# Side-chain changes at the interface of a minibinder with adenylate kinase

The starting design is a helical minibinder of 80 residues, modelled against adenylate kinase from Leptospira borgpetersenii serovar Hardjo-bovis.

Target sequence: MKNIIFMGPPGAGKGTQAKILCARLSIPQISTGDILREAVKNQTPMGIEAKRYMDAGDLVPDSVVIGIIKDRIREADCKNGFLLDGFPRTVEQADALDALLKNEGKSIDKAINLEVPDGELLKRLLGRAEIEGRADDNEATIKNRLDNYNKKTLPLLDFYAAQKKLSQVNGVGTLEEVTSLIQRELV

Starting design: SKLLKVRNFMKRVLKKLKPKRIENFDDVFDEFVEEYGEEIEKAGKKSLEALIREFAEFLIYDGGVPSKKLREAVEKALAQ

Folding the sequences together gives this model.
């Protein structure tokens, strides 16, 4: 069973790698936005609750998101594990997720962080902005975006490192090279 | 490009709404592009309005933006 947290800065290729890894491991990729959207569409108890907050103009509380994750990980396609993408994003959310999993007799097995040097990320994001014609997303704004990401993600990395569950994976290379490095951390 | 038009349209809408929890718009926009890149590459089959609505739904479910005001503001702006 492989219960995986997937992290990485903008431009690291996290989304692409998550799709490849989930296909190879035969586990679902669980995006909190996708399961929220599905729960609302299907009118599950947690989806109805989430819809109430959203219709009132409020953010969905972490407890409701956790309840939707709980329902999702009990589905048959999660028997070999799952990959969470986009949640947790804070230590408070990570604590709540650990508590949920413990009550289900489960835990996070590995937190994967894709590492790309800031200089490489800057090149990738500047190139994207130029190709897409985003004049207001320049070198200064992209550096600030990367700085903010790094500051916010550090406590979450420390959280999983303290549990000896963090793997820092080199995100520079071909898709196959990076995927192979990720899979080595899961053996 | 359609991506630039989607980005700039939504940036204007969100500027008027001042949502509490979107800390950096371009981080969320880049996440949208990365998650839906294949569909966006096929965007020649999707209208600009369809992509704007797709991004609005992404912001609601993945970006934590209040749904009622965002949908109303998007539809109002699209009617212009």
């Amino acid at each position: 069973m492989k219960n995986i947290i997937f992290m990485g800065p903008p431009g690291a290729g996290k989304g692409t790698q998550a799709k490849i890894l989930c296909a190879r491991l035969s586990i679902p990729q669980i995006s909190t936005g996708d399961i929220l959207r599905e729960a609302v569409k299907n009118q599950t108890p947690m989806g109805i609750e989430a819809k109430r907050y959203m219709d009132a103009g409020d953010l969905v509380p972490d407890s409701v998101v956790i309840g939707i994750i709980k329902d999702r990980i009990r589905e048959a396609d999660c028997k070999n594990g799952f990959l969470l993408d986009g949640f947790p994003r804070t230590v408070e959310q990570a604590d709540a997720l650990d508590a949920l999993l413990k009550n289900e007799g489960k835990s996070i097995d590995k937190a994967i962080n894709l590492e790309v040097p800031d200089g490489e990320l800057l090149k990738r994001l500047l190139g994207r902005a130029e190709i897409e014609g985003r004049a207001d997303d320049n070198e200064a704004t992209i550096k600030n975006r990367l700085d903010n990401y790094n500051k916010k993600t550090l406590p979450l990395l420390d959280f999983y490192a303290a549990q000896k569950k963090l793997s820092q994976v080199n995100g520079v290379g071909t898709l196959e090279e990076v995927t192979s490095l990720i899979q080595r951390e899961l053996v | 490009s359609k991506l630039l038009k989607v980005r700039n349209f939504m940036k204007r809408v969100l500027k008027k709404l001042k949502p509490k929890r979107i800390e950096n718009f371009d981080d969320v926009f880049d996440e949208f592009v990365e998650e839906y890149g294949e569909e966006i590459e096929k965007a020649g089959k999707k209208s600009l309005e369809a992509l704007i609505r797709e991004f609005a739904e992404f912001l609601i479910y993945d970006g934590g933006v209040p749904s009622k005001k965002l949908r109303e503001a998007v539809e109002k702006a699209l009617a212009q």

The binder's second helix presents an acidic face to a group of target arginines: Asp26, Asp27, Asp30, Glu31 and Glu34 between them form salt bridges with target Arg89, Arg128, Arg134 and Arg145. On the first helix, Arg7 and Lys11 pair with target Asp136. On the fourth, Tyr61 rests in a largely nonpolar patch around target Leu36, Val40 and Met54, and the loop that follows passes target Gly57. All structures and effects described here are computed, and none has been confirmed by experiment. Each design is compared with its parent, the best design up to that point.

1. D26N replaces an aspartate that pairs with target Arg134, contacts Arg145 and lies near the like-charged Asp137. If this mutation were made, binding is predicted to be essentially untouched, and the starting design remains the parent. Asn26 gives up the salt bridge but hydrogen bonds to target Asp136 and keeps a backbone hydrogen bond to Arg145. Removing the charge plausibly cancels an attraction and a repulsion together.

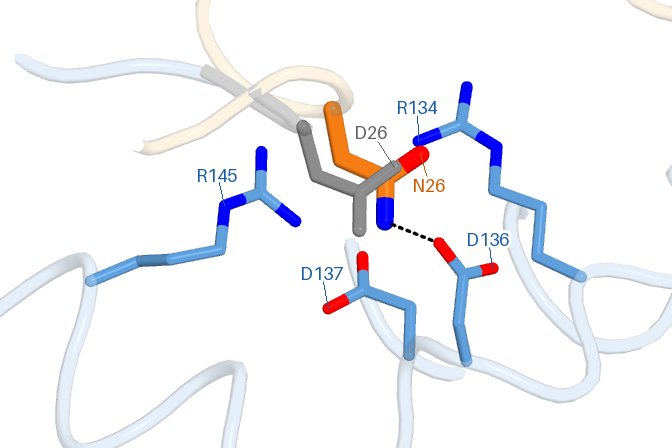
D26N beside target Arg134, Asp136, Asp137 and Arg145, with the old side chain gray, the new one orange and the target's residues blue. Dashes in these pictures mark polar contacts in a single prediction; only those that persist from model to model count as bonds in the text.

2. G63Y places an aromatic side chain on the fourth helix, where glycine makes no persistent contact with the target. In the prediction, the mutation appears to boost binding slightly, and it is carried forward. Tyr63 lies against target Arg89 and hydrogen bonds to it. Tyrosine probably suits this site because it offers an arginine both a flat surface and a polar hydroxyl.

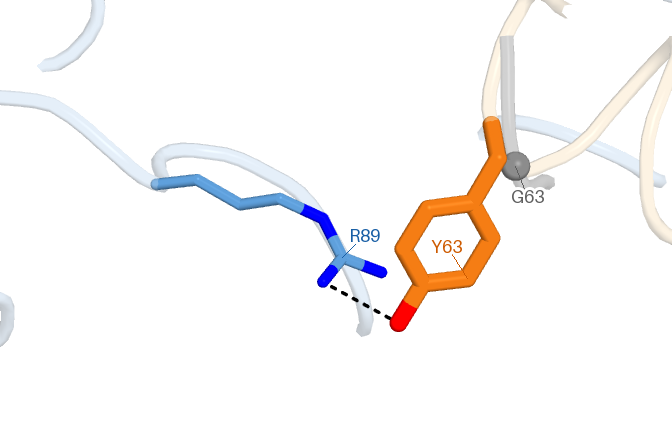
G63Y beside target Arg89.

3. F58E puts an acid in place of a fourth-helix phenylalanine that only grazes target Arg37. With F58E in place, predicted binding is slightly weaker than for the parent, so Phe58 stays. The complex cannot be modelled reliably, which leaves the small loss without an explanation in contacts.

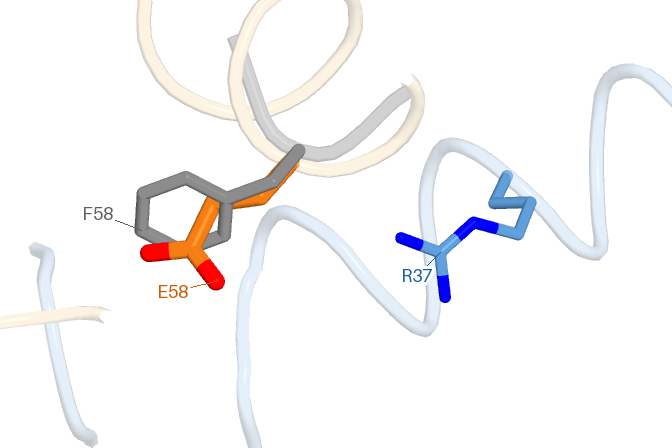
F58E beside target Arg37.

4. P66I alters the loop proline that rests on target Gly57. If the binder is given P66I, it is expected to bind slightly better, and this design becomes the parent. Ile66 still meets target Gly57, while binder Ser67 ceases to pack against target Met54. These contacts do not account for the gain, although a freer backbone or a larger nonpolar side chain might contribute.

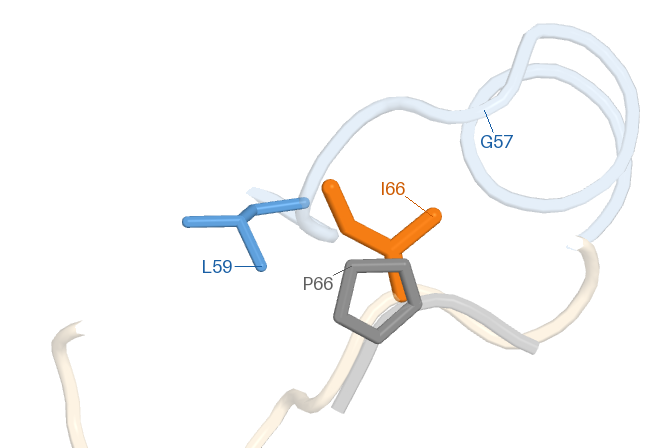
P66I beside target Gly57 and Leu59.

5. E31F/E34L exchanges two second-helix acids for hydrophobic residues. Glu31 pairs with target Arg89, and Glu34 with target Arg128 while also hydrogen bonding to the backbone of Gly11. If both changes were made, predicted binding would be severely compromised, and neither is kept. No dependable pose emerges. Loss of the charge pairs is a likely cause, but the cost cannot be divided between the mutations.

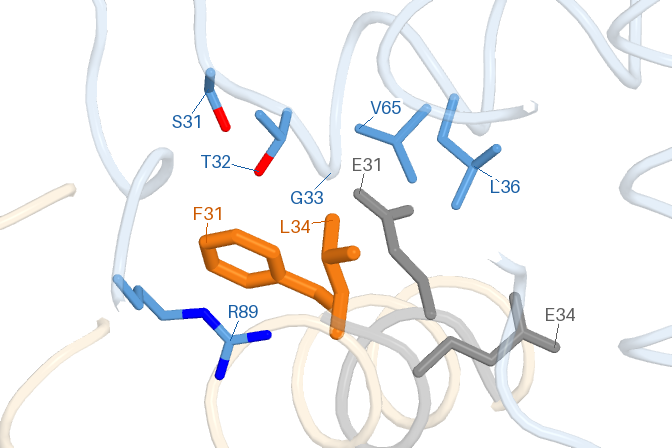
E31F/E34L, with the parent overlaid on the new pose, near target Ser31, Thr32, Gly33, Leu36, Val65 and Arg89.

6. E57W introduces a bulky indole where a fourth-helix glutamate lies against target Arg37. By the computation, it appears to compromise binding greatly, and Glu57 is retained. The binder's placement becomes uncertain. One possible reading is that a flexible acid complements the arginine, whereas a rigid double ring is hard to accommodate.

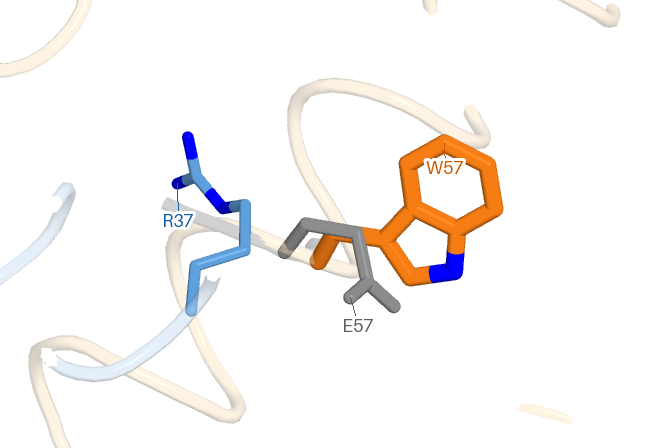
E57W beside target Arg37.

7. D30Y replaces the aspartate that bridges target Arg128, Arg134 and Arg145. With tyrosine in place, modelled binding is far weaker than for the parent, which is retained. The new pose is too doubtful to interpret. The parent's geometry suggests that a compact negative charge is needed where these positive side chains converge, and tyrosine is both large and neutral.

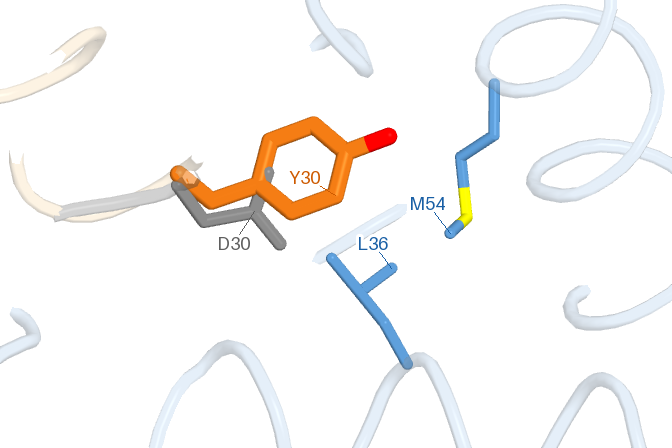
D30Y, with the parent overlaid on the new pose, near target Leu36 and Met54.

8. R7K conserves the charge of a first-helix arginine that pairs with target Asp136 and lies against target Arg134 despite their like charges. Given this mutation, the binder is predicted to bind far worse, so Arg7 stays. No trustworthy arrangement of the complex is obtained. Positive charge alone seems insufficient, perhaps because the flat guanidinium group can stack on another arginine while engaging a carboxylate, as the amine of lysine cannot.

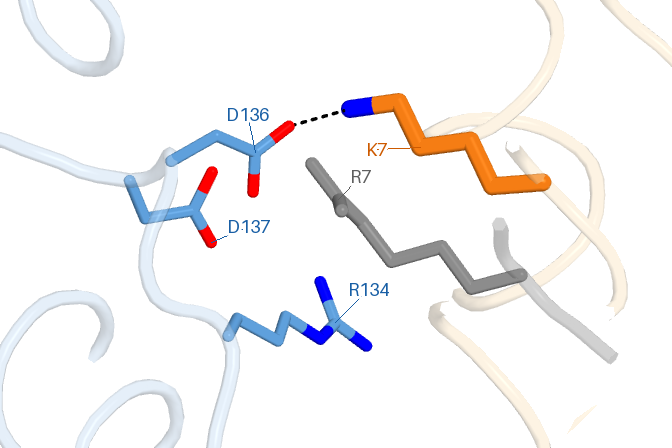
R7K beside target Arg134, Asp136 and Asp137.

9. Y61Q removes the ring that sits among target Gly33, Leu36, Arg37, Val40 and Met54. If this change were made, binding would be expected to suffer heavily, and Tyr61 is kept. Although the resulting contacts cannot be assigned with confidence, a smaller, polar glutamine would presumably cover this mostly hydrophobic surface poorly.

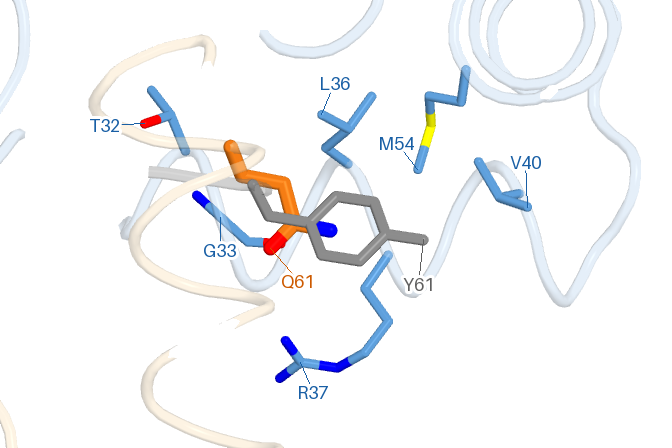
Y61Q among target Thr32, Gly33, Leu36, Arg37, Val40 and Met54.

10. E23N shortens and neutralises a loop residue in marginal contact with target Lys152. In the prediction, the mutation appears to be neutral, and the parent is unchanged. Asn23 is just as loosely associated with the lysine, which suggests that the charge contributes little here. Elsewhere, gains and losses may balance: binder Glu35 acquires a salt bridge to target Lys14, while binder Glu54 loses one to target Arg37.

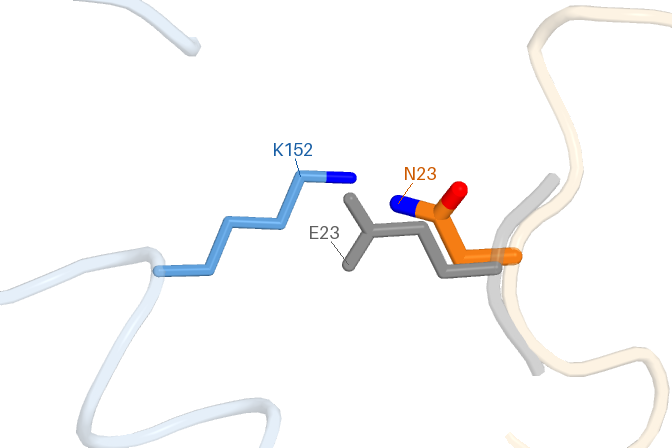
E23N beside target Lys152.

11. R21L substitutes leucine for a loop arginine that leans on target Leu59. With R21L in place, computed binding is weaker than for the parent, and the mutation is dropped. Leu21 finds no lasting partner, and binder Glu34 loses its links to target Gly11 and Arg128. Leucine may be too short to reach the surface that arginine touches, and the more distant losses suggest a shift in how the binder sits.

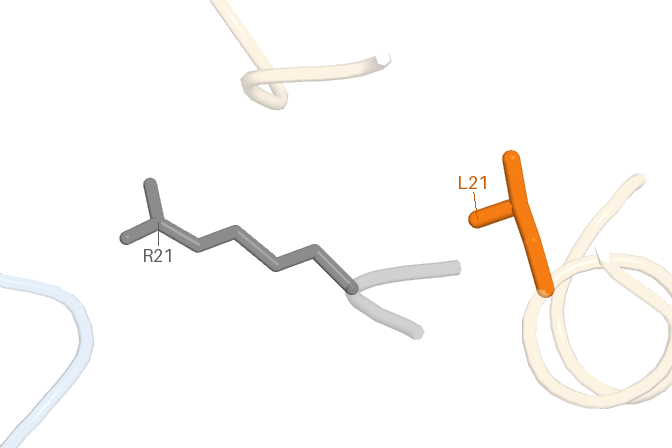
R21L, with the parent overlaid on the new pose and no target residue near enough to be drawn.

12. Y36K/G64N changes two loop positions: Tyr36, which hydrogen bonds to target Asp34, and Gly64, which only brushes target Leu59. If the binder is given both, it is predicted to bind far better, and the pair is carried forward. Lys36 forms a salt bridge with target Asp34. Asn64 fits against target Leu59 and Val60 and hydrogen bonds to the Val60 backbone. Binder Asp27 and Ser67 also pick up packing with target Pro10 and Met54, respectively. Both the charge pair and the closer fit of the loop plausibly help, but this design does not separate them.

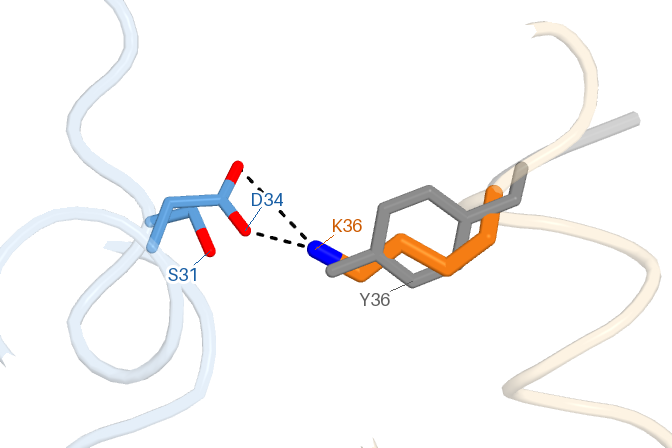
Y36K beside target Ser31 and Asp34.

13. D30Q/I66D neutralises the aspartate held between target Arg128, Arg134 and Arg145, and puts a charge where isoleucine now contacts target Gly57 and Leu59. If these mutations were made, modelled binding would be badly compromised, so the parent stands. Gln30 retains only contact with target Pro10, and Asp66 scarcely reaches target Gly57. Either loss could matter, although the missing salt bridges agree with the need for an acid inferred from D30Y.

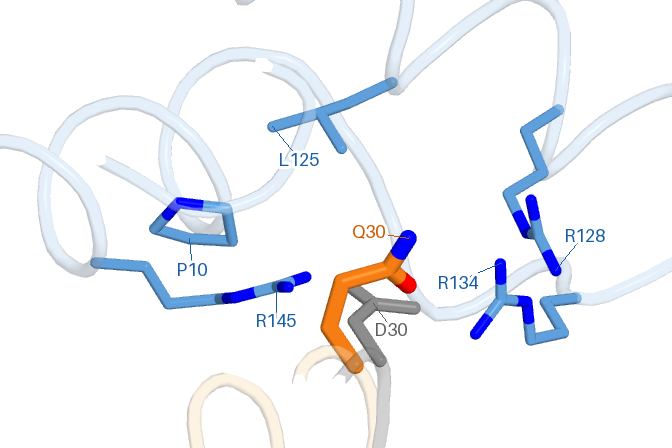
D30Q among target Pro10, Leu125, Arg128, Arg134 and Arg145.

14. R7Y puts an aromatic ring in place of the arginine that contacts target Arg134 and Asp136. According to the computation, it appears to compromise binding severely and is not adopted. Tyr7 still lies against target Arg134 but cannot form the salt bridge to Asp136, and binder Asp26 loses its own pairing with Arg134. Taken with R7K, this suggests that the position needs a flat group and a positive charge together.

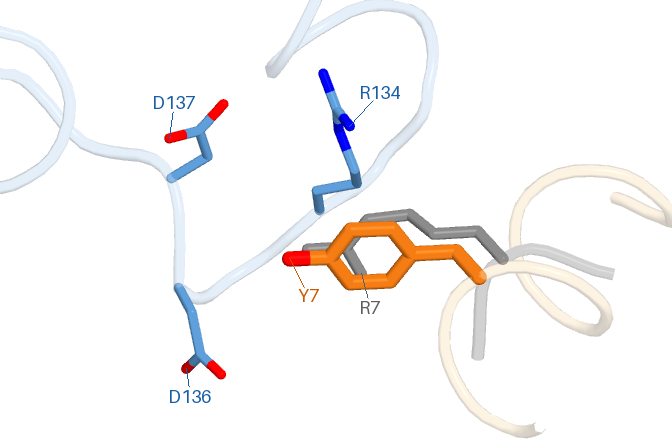
R7Y beside target Arg134, Asp136 and Asp137.

15. E23H/K68N alters a loop glutamate that rests against target Lys152 and a fifth-helix lysine that rests against target Gly57. With both in place, predicted binding is weaker than for the parent, and neither is retained. His23 preserves the contact with target Lys152, but Asn68 only skims target Met54, Asp55 and Gly57. Nearby, binder Ile66 and Ser67 lose their packing with target Leu59 and Met54. Loosening of this segment is a plausible cause, though an effect of the histidine cannot be excluded.

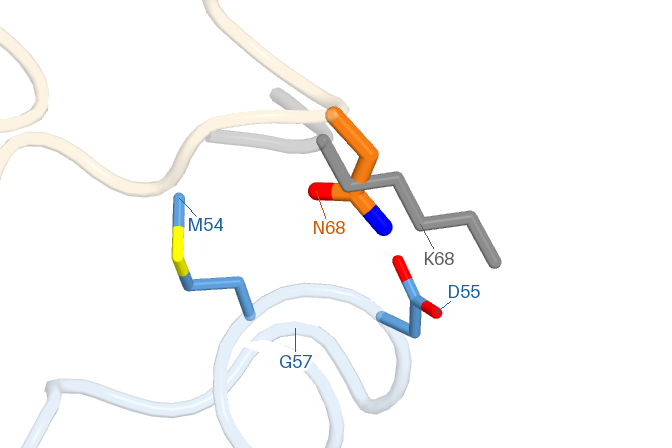
K68N beside target Met54, Asp55 and Gly57.

16. K36N replaces the lysine paired with target Asp34. If the binder is given K36N, it is expected to bind worse, so Lys36 stays. The shorter, neutral asparagine makes no sustained contact with the target. This supports a contribution from the salt bridge, without establishing how much of the gain in design 12 belongs to it.

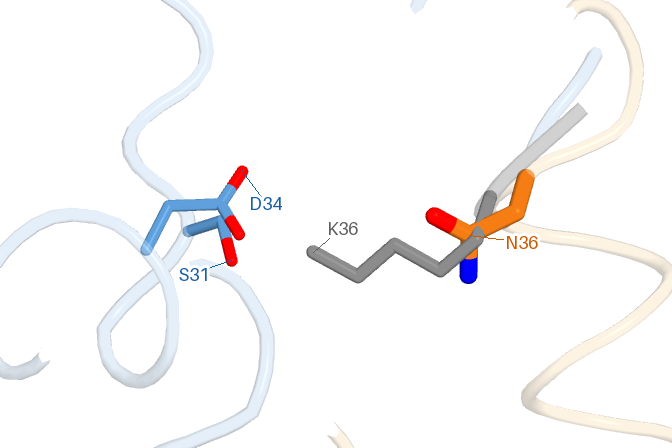
K36N beside target Ser31 and Asp34.

17. E34F changes the glutamate that engages target Arg128 and the Gly11 backbone, this time leaving binder Glu31 intact. If it were made, predicted binding would fall sharply, and the parent is kept. Phe34 lies against target Pro10, Gly11, Leu125 and Arg128, but the glutamate's polar bonds are gone, and binder Asp30 also loses its salt bridge to Arg128. The added packing apparently cannot replace this charged network, a reading consistent with E31F/E34L.

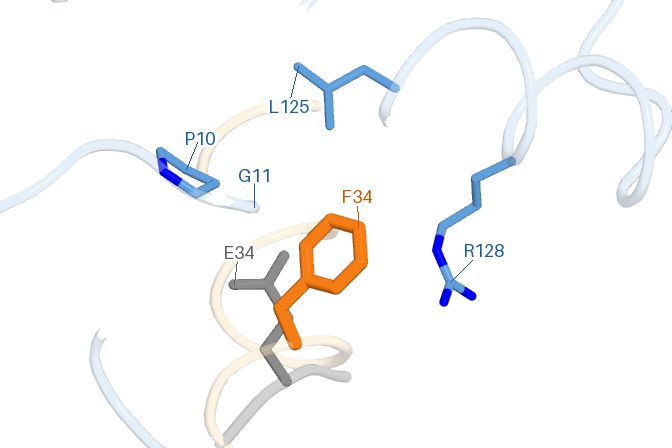
E34F among target Pro10, Gly11, Leu125 and Arg128.

The best overall is design 12, which carries Y36K/G63Y/G64N/P66I. It is predicted to bind far better than the starting design, and its interface is modelled with confidence.

Final design: SKLLKVRNFMKRVLKKLKPKRIENFDDVFDEFVEEKGEEIEKAGKKSLEALIREFAEFLIYDYNVISKKLREAVEKALAQ

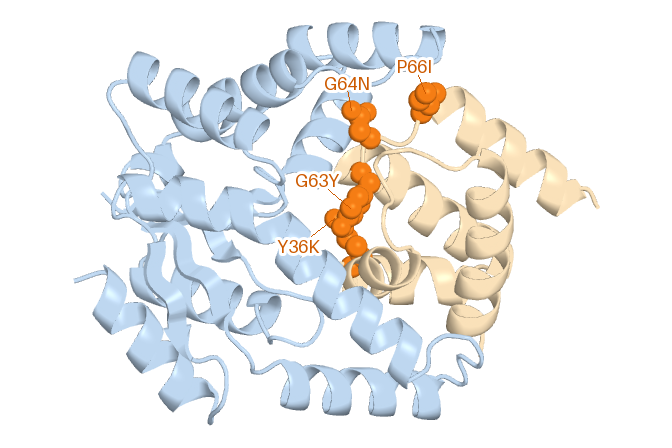
The whole final complex, with the target pale blue, the binder pale orange and the side chains that differ from the start shown as orange spheres.

Against this target, the predictions favor a binder that meets the arginine cluster with acids, above all Asp30 facing target Arg128, Arg134 and Arg145, and Glu34 facing target Arg128 and Gly11. They favor arginine specifically at binder position 7, the aromatic Tyr61 on the nonpolar patch, and Glu57 beside target Arg37. Around this core, the preferred additions are Lys36 opposite target Asp34 together with Asn64 at the target's Val60 backbone, with smaller gains from Tyr63 and Ile66. Binder positions 23 and 26 each tolerate asparagine without benefit.

The predictions disfavor trading the central acids for neutral or hydrophobic residues, even where packing increases, as well as tryptophan at binder position 57 and glutamine at 61. They also argue against shortening the binder's long basic side chains at positions 21 and 36 and, less certainly, 68.